# A nanobody against a Leptospira stimsonii AraC/XylS-type protein

A proline in one of the target's helices marks the site studied here, with a leucine and a phenylalanine forming a hydrophobic patch beside it and charged side chains nearby. The target is an HTH AraC/XylS-type domain-containing protein from Leptospira stimsonii, and the binder is a 121-residue nanobody. All structures and changes in binding are computational predictions, not measurements.

Target sequence: MISVRTAPGLIIIYFYIIEYNFPIFLQKEITENFTELEPGEYSDKTHLTGNSRNLLEGVNLDKIEENVNQFLTNREYLDEEIRLPDFSAYIGLSTHQASYYLNHYRKLSFSDFLNYHRLEEAKQLILSKKNLNLLEIAFECGFNSPSSFRRACLKFAEKTPKELRNQLIQEEPTLQKLELQTQS

Starting nanobody: QVQLVESGGGLVQAGGSLRLSCAASGFTYSDKEMQWYRQAPGKEREWVAAIDSDNGDTAYADSVKGRFTISRDNAKNTVYLQMNSLKPEDTAVYYCNVEILTAYRDLEDYWGQGTQVTVSA

Structure prediction before any mutation:
């Protein structure tokens, strides 16, 4: 899935590119956090020299990545009620630091971070729970509506849910062959 | 132009039934989902049921499963919501919705004006 045709995947691997779809979702998440905590838009005064505005200075990034990997392994993104403060506490950062981490290291808003991983789960369910329709799969994966699932499919896979299912079903024999090879 | 017109709302006693209709016009795109939402006074609009216009797949919010049935008549371009065993908690304005994928792959939302459903105790 790391093909060159998926810009969001490259963003997840720490590419910093201004023209990705971050501005729309990033501004919403930042505004919500600023309303709850403090205006974070005035953080320039913490960077008096140079252009370093790293809120994670002094933070052990290896530990943060370990905690994020545990969050993902435990599938905490399936909880439709999870909020940024819950994620922040889980990974050991303040809310401002967690938002900074997601935006600068993952290139995603919190909402997009959840929905990306919810979508990856949905791809697995499409193949493993073929008795469920796509609407039911969306709700199983923590999406609160068919609209949010459809928007995630278009944003991250450039496909509608039906196109994505058709692609995965066509590729299933190849995916099963690859799984058998990794078992040997 | 896309238009959605709901009808069939009204006042009914708890345990009663209503059938809502949503007549749609002005769209020919495939891969669309027609949906019912509701909004009780002072509450956020919430999703109730959806039906895929092509294959008829349905899904329901847990609060209405087993009581509500969504169906369609593609020849009339109309979606129905049969509401049985109504409870006072079902009191809301019910809205019909469709999302349409444009040729540029943008999603466009269209909403009806809503129909009031009131369930008295």
């Amino acid at each position: 899935m790391i093909s060159v045709r998926t810009a969001p995947g490259l963003i997840i691997i720490y590419f910093y590119i201004i023209e990705y779809n971050f501005p729309i979702f990033l501004q919403k998440e930042i505004t919500e956090n600023f309303t709850e905590l403090e205006p974070g838009e005035y953080s320039d005064k913490t960077h008096l020299t140079g252009n370093s505005r790293n809120l994670l200075e002094g933070v052990n990034l290896d530990k943060i990545e370990e905690n994020v990997n545990q969050f993902l392994t435990n599938r905490e993104y399936l909880d439709e009620e999870i909020r940024l403060p819950d994620f922040s506490a889980y990974i050991g950062l303040s809310t401002h630091q967690a938002s900074y981490y997601l935006n600068h290291y993952r290139k995603l808003s919190f909402s997009d971070f959840l929905n990306y991983h919810r979508l990856e789960e949905a791809k697995q369910l499409i193949l493993s729970k073929k008795n469920l329709n796509l609407l039911e799969i969306a709700f199983e994966c923590g999406f609160n509506s068919p609209s949010s699932f459809r928007r995630a499919c278009l944003k991250f896979a450039e496909k509608t849910p039906k196109e994505l299912r058709n692609q995965l079903i066509q590729e299933e024999p190849t995916l099963q062959k690859l799984e058998l090879q990794t078992q040997s | 132009q896309v238009q959605l017109v709901e009808s069939g709302g009204g006042l009914v006693q708890a345990g009663g039934s209503l059938r809502l209709s949503c007549a749609a016009s002005g769209f020919t795109y495939s891969d669309k989902e027609m949906q019912w939402y509701r909004q009780a006074p002072g509450k956020e609009r919430e999703w109730v049921a959806a039906i895929d216009s092509d294959n008829g797949d349905t899904a329901y919010a847990d609060s209405v499963k087993g009581r509500f049935t969504i169906s369609r008549d593609n020849a009339k371009n109309t979606v129905y919501l049969q509401m049985n065993s109504l409870k006072p908690e079902d009191t809301a304005v019910y809205y019909c919705n469709v999302e349409i994928l444009t040729a540029y792959r943008d999603l466009e939302d269209y909403w009806g004006q809503g129909t009031q459903v009131t369930v008295s105790a």

Residues are numbered sequentially along each chain, not by an antibody scheme. In the starting model, binder Gln35, Trp47, Ala50 and Ala59 cover the target's Leu135, Phe139 and Pro146, while the binder's CDR loops form salt bridges with target Arg151, Lys162 and Glu163. Each candidate is made from, and compared with, the template, meaning the best design so far. All substitutions are in the binder.

## The patch around Pro146

Ala50Leu, in CDR2, is predicted to diminish binding. Alanine already rests against target Leu135 and Pro146, and leucine reaches the same residues without finding new partners. The contacts do not explain the loss, though the space may be too tight for a larger side chain. Ala50 stays.

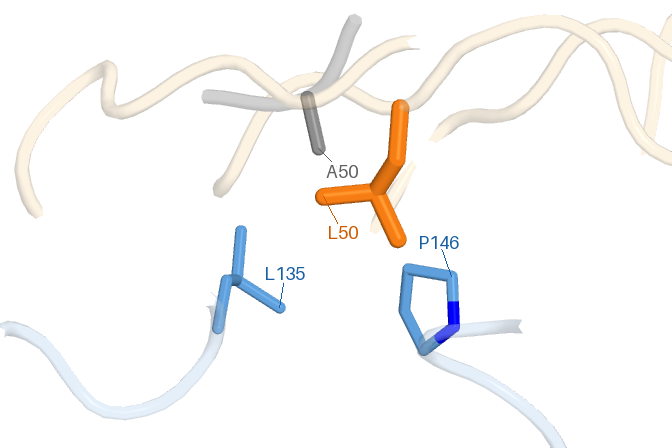
Ala50Leu beside target Leu135 and Pro146, with the old side chain in gray, the new one in orange and the target's residues in blue. Throughout, dashed lines are the polar contacts of just the one model drawn; the text goes by what most predictions agree on, which may be fewer bonds.

With Glu33Asp, in CDR1, predicted affinity is essentially unchanged. Glutamate only grazes target Leu135, Pro146 and Arg150, and the shorter aspartate grazes Leu135 and Arg150. Neither acid appears to contribute much, and the template keeps Glu33.

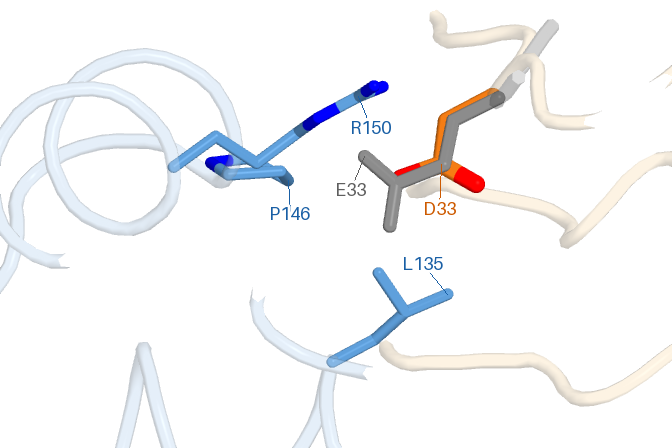
Glu33Asp with target Leu135, Pro146 and Arg150.

## The basic face: Arg150, Arg151 and Lys162

Asp52Lys/Leu107Ile scores far below the template. Binder Asp52 normally forms a salt bridge with target Lys162, and binder Leu107 lies against Arg150, Arg151 and Leu154. The candidate cannot be placed reliably, so its contacts are unknown. A lysine facing Lys162 plausibly causes repulsion, but the altered branching at position 107 could also matter. Neither substitution is kept.

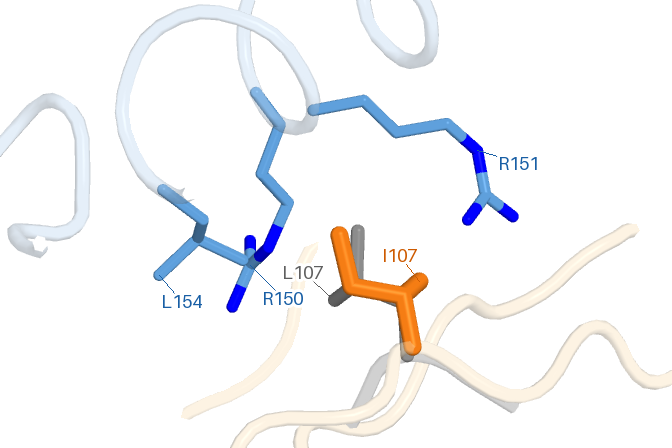
Leu107Ile near target Arg150, Arg151 and Leu154, with the candidate laid onto the template's pose.

Predicted affinity decreases sharply with Glu99Arg, in CDR3. The template's glutamate hydrogen-bonds to target Ser147 and pairs with Arg151, whereas the arginine candidate has no dependable binding geometry. A long, positive side chain is probably a poor match for a spot flanked by target arginines, and Glu99 remains.

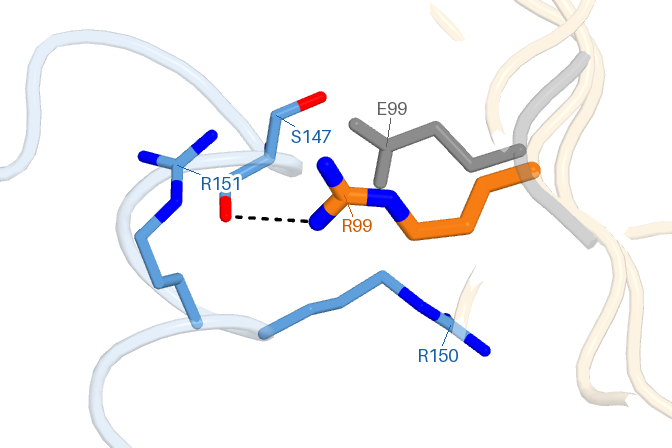
Glu99Arg with target Ser147, Arg150 and Arg151.

## CDR2 along Asn133

Asn55Asp/Asp57Ser scores about level with the template and is not adopted. Binder position 55 makes no lasting contact as either residue, and serine at 57 touches target Asn133 as aspartate does. That contact does not seem to require a charge.

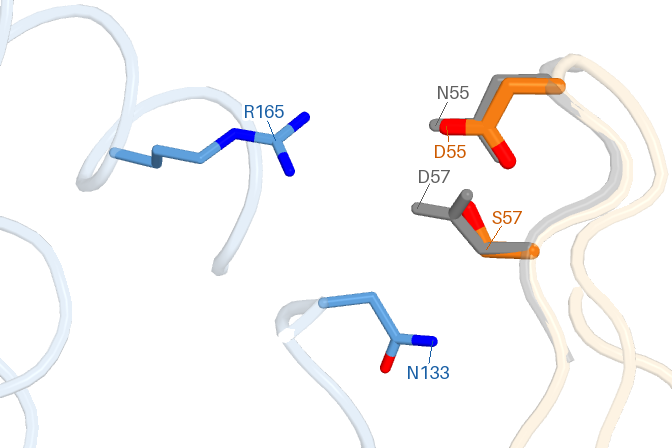
Asn55Asp/Asp57Ser with target Asn133 and Arg165.

Thr58Lys/Ala59Tyr is predicted to weaken binding. Tyrosine retains the alanine's contact with target Leu135 and adds Asn133, but the nanobody shifts. The backbone hydrogen bond from binder position 58 to Asn133 disappears, as does the contact between binder Asp57 and Asn133. The bulky ring may push this strand out of place, although its effect cannot be separated from the lysine's. The template stands.

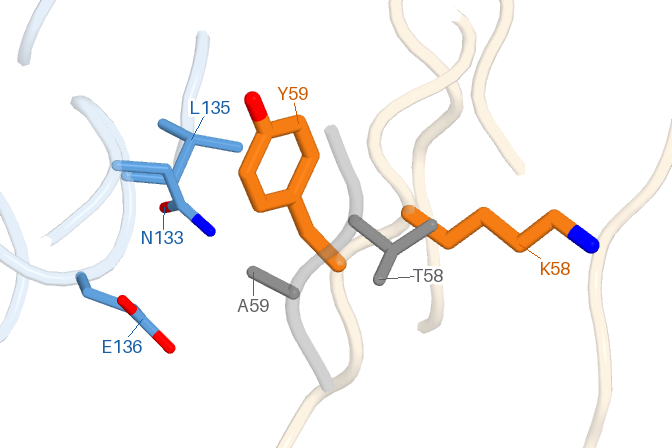
Thr58Lys/Ala59Tyr with target Asn133, Leu135 and Glu136.

## CDR3 near Leu154 and Glu163

Leu107Lys scores far below the template and is discarded. Leucine sits against target Leu154, Arg150 and Arg151, while the lysine candidate yields no trustworthy pose. Arginine has a hydrocarbon stem that can support a leucine, so lysine probably trades a nonpolar fit for repulsion between like charges.

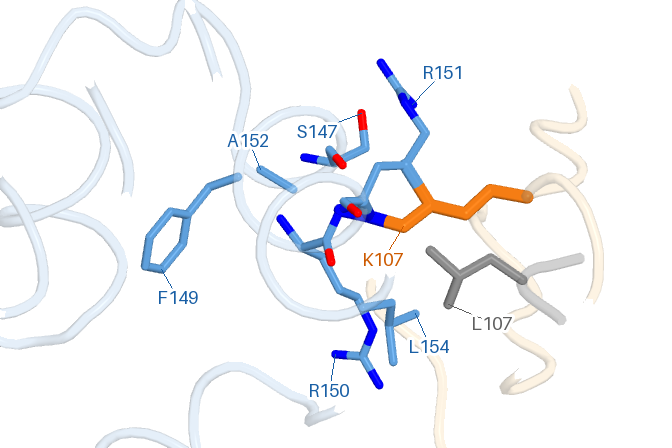
Leu107Lys amid target Ser147, Arg150, Arg151 and Leu154.

For Leu101Lys, predicted affinity also decreases steeply. Binder Leu101 only brushes target Arg150, Leu154 and Thr160, yet its replacement leaves the placement of the nanobody uncertain. Such light contacts do not account for so large a loss. The leucine may help shape CDR3, or a positive charge may be unwelcome near Arg150. Leu101 is retained.

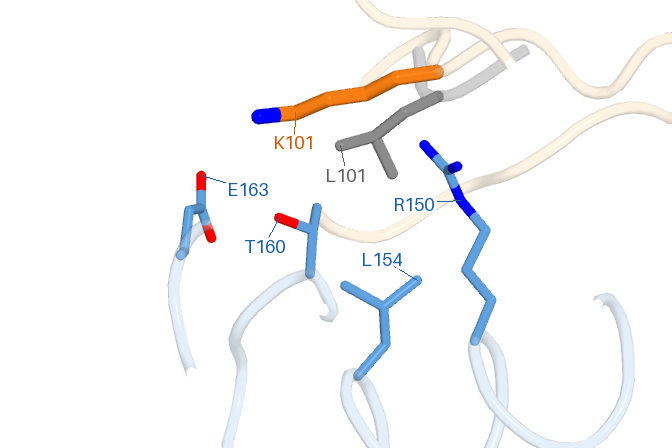
Leu101Lys near target Arg150, Leu154, Thr160 and Glu163, with the candidate overlaid on the template's pose.

Asp52Ser/Arg105Lys is predicted to diminish binding greatly. In the template, binder Asp52 pairs with target Lys162 and binder Arg105 with target Glu163; the candidate has no reliable pose. Serine cannot form a salt bridge, and lysine keeps the charge of arginine but lacks its reach and its broad hydrogen-bonding group. Either could be responsible, and both are set aside.

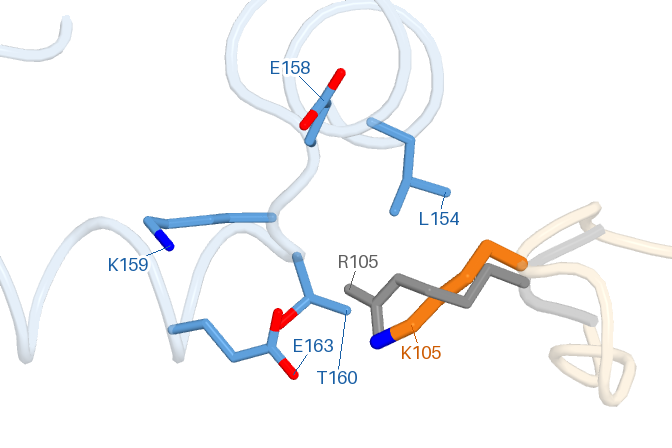
Arg105Lys near target Leu154, Thr160 and Glu163, with the candidate superimposed on the template's pose.

## The edge at Phe139

Ala59Val leaves predicted affinity about where it was. Valine keeps the contact with target Leu135 and extends to Phe139. There appears to be room for a modestly larger side chain, but the added contact brings no clear benefit, so Ala59 stays.

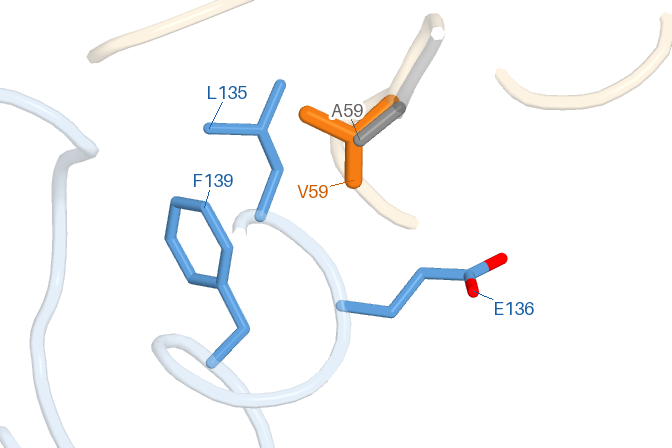
Ala59Val beside target Leu135, Glu136 and Phe139.

## The helix from Pro146 to Arg151

Glu99Asp/Asp109Asn is predicted to boost binding. Aspartate at binder position 99 preserves the hydrogen bond to target Ser147 and the salt bridge with Arg151, and it adds a backbone hydrogen bond with Arg150. Asn109 gives up the salt bridge that Asp109 made with Arg151 and only skims that residue and Ser147. Binder Gln35, meanwhile, gains a hydrogen bond to Ser147. The shorter acid may let the binder settle more closely against the helix, but neither substitution can be credited alone. This candidate becomes the template.

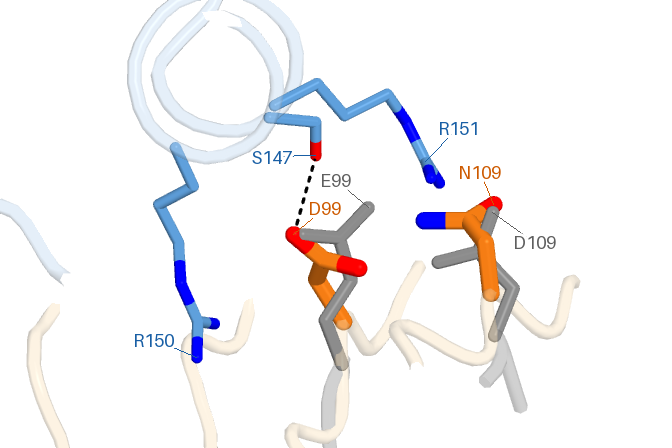
Glu99Asp/Asp109Asn with target Ser147, Arg150 and Arg151.

Predicted affinity increases with Glu33Leu. In the current template the glutamate lies against target Arg150, whereas leucine contacts Leu135 and Pro146 as well. The gain comes despite the loss of the salt bridge between binder Asp99 and target Arg151. A nonpolar side chain probably covers the hydrophobic patch better than either acid tried here. Leu33 is carried forward into the template.

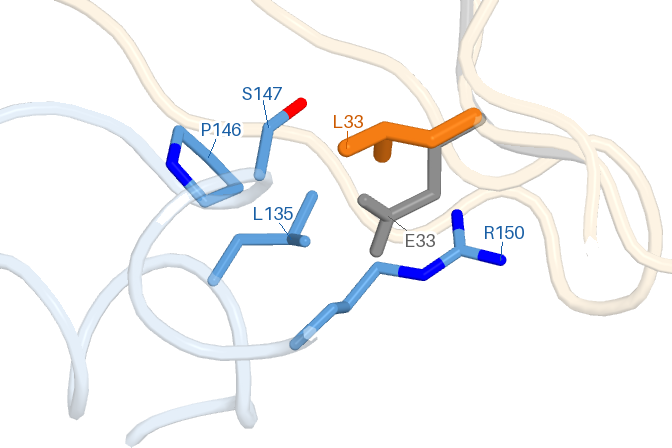
Glu33Leu with target Leu135, Pro146, Ser147 and Arg150.

## Ser147, Glu163 and their surroundings

Gln35His/Arg105Ala scores far below the template and is dropped. Histidine touches target Pro146 but lacks the glutamine's hydrogen bond to Ser147. Alanine forfeits the salt bridge with target Glu163 and makes only faint contact with Leu154. The pose moves, bringing binder Asp99 against Ser147 and separating binder Trp47 from Pro146. Both substitutions remove a polar interaction, so their shares of the loss are unclear.

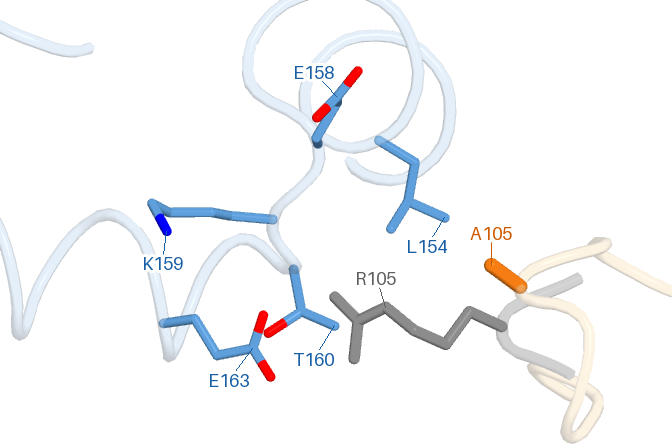
Arg105Ala near target Leu154, Thr160 and Glu163.

Leu33Ile scores on a par with the template. Isoleucine meets the same target residues, Leu135, Pro146 and Arg150. Elsewhere, binder Asp99 settles against Ser147 and Arg150, and binder Glu44 forms a salt bridge with target Arg83, without a clear net gain. Nonpolar bulk seems to matter more than branching at position 33, and leucine is kept.

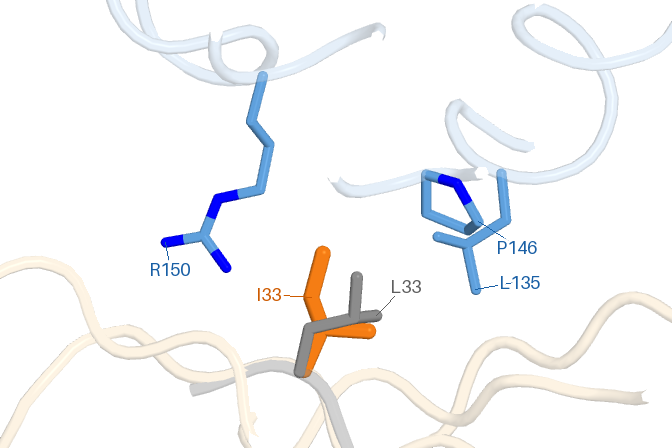
Leu33Ile with target Leu135, Pro146 and Arg150, with the template laid onto the candidate's pose.

Asp99Ala is predicted to diminish binding. The backbone hydrogen bond with target Arg150 survives, but the hydrogen bond to Ser147 is lost. The salt bridge with Arg151 is already absent in this template, so the aspartate's value probably lies in its bond to Ser147, perhaps helped by a general attraction to the nearby arginines. Asp99 remains.

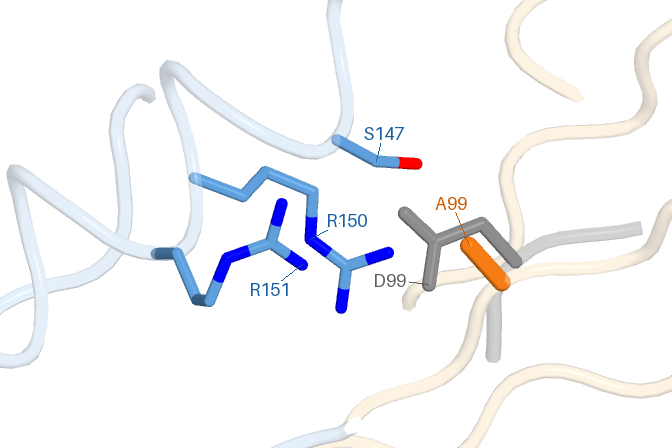
Asp99Ala with target Ser147, Arg150 and Arg151.

## The resulting interface

The best design carries Glu33Leu/Glu99Asp/Asp109Asn and scores far above the starting nanobody, with a moderately confident predicted interface. In this model, binder Asp31 pairs with target Arg150 instead of its original partner, Lys162.

Final nanobody: QVQLVESGGGLVQAGGSLRLSCAASGFTYSDKLMQWYRQAPGKEREWVAAIDSDNGDTAYADSVKGRFTISRDNAKNTVYLQMNSLKPEDTAVYYCNVDILTAYRDLENYWGQGTQVTVSA

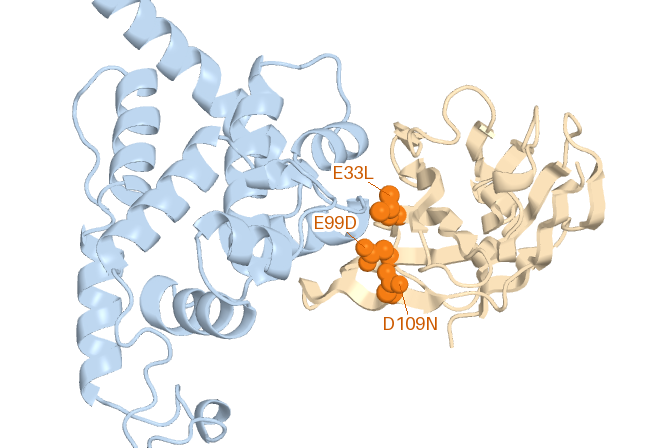
The final complex, with the target in pale blue, the binder in pale orange and the side chains that differ from the start as orange spheres.

## What the target wants from a binder

Over target Leu135, Phe139 and Pro146, the predictions favor nonpolar side chains of suitable size: leucine or isoleucine at binder position 33, alanine rather than leucine at 50, and alanine or valine at 59. Binder Trp47 also covers this patch but is never varied. Near target Arg150 and Leu154, leucine is preferred to lysine at both 101 and 107.

At target Ser147, the predictions favor hydrogen-bonding partners, with an acid at binder position 99 and glutamine at 35. Salt bridges to target Arg151 appear dispensable, as the best design has none. Binder Asp52 and Asp54 pair with target Lys162, and binder Arg105 with target Glu163. Every candidate that alters Gln35, Asp52 or Arg105 scores far lower, though always with a second substitution present, so keeping them is the cautious choice. Binder positions 55 and 57 look more tolerant.

The predictions argue against changes that break the backbone bond from binder position 58 to target Asn133 and, most strongly, against new positive charge at binder positions 99, 101 and 107, close to the target's arginines.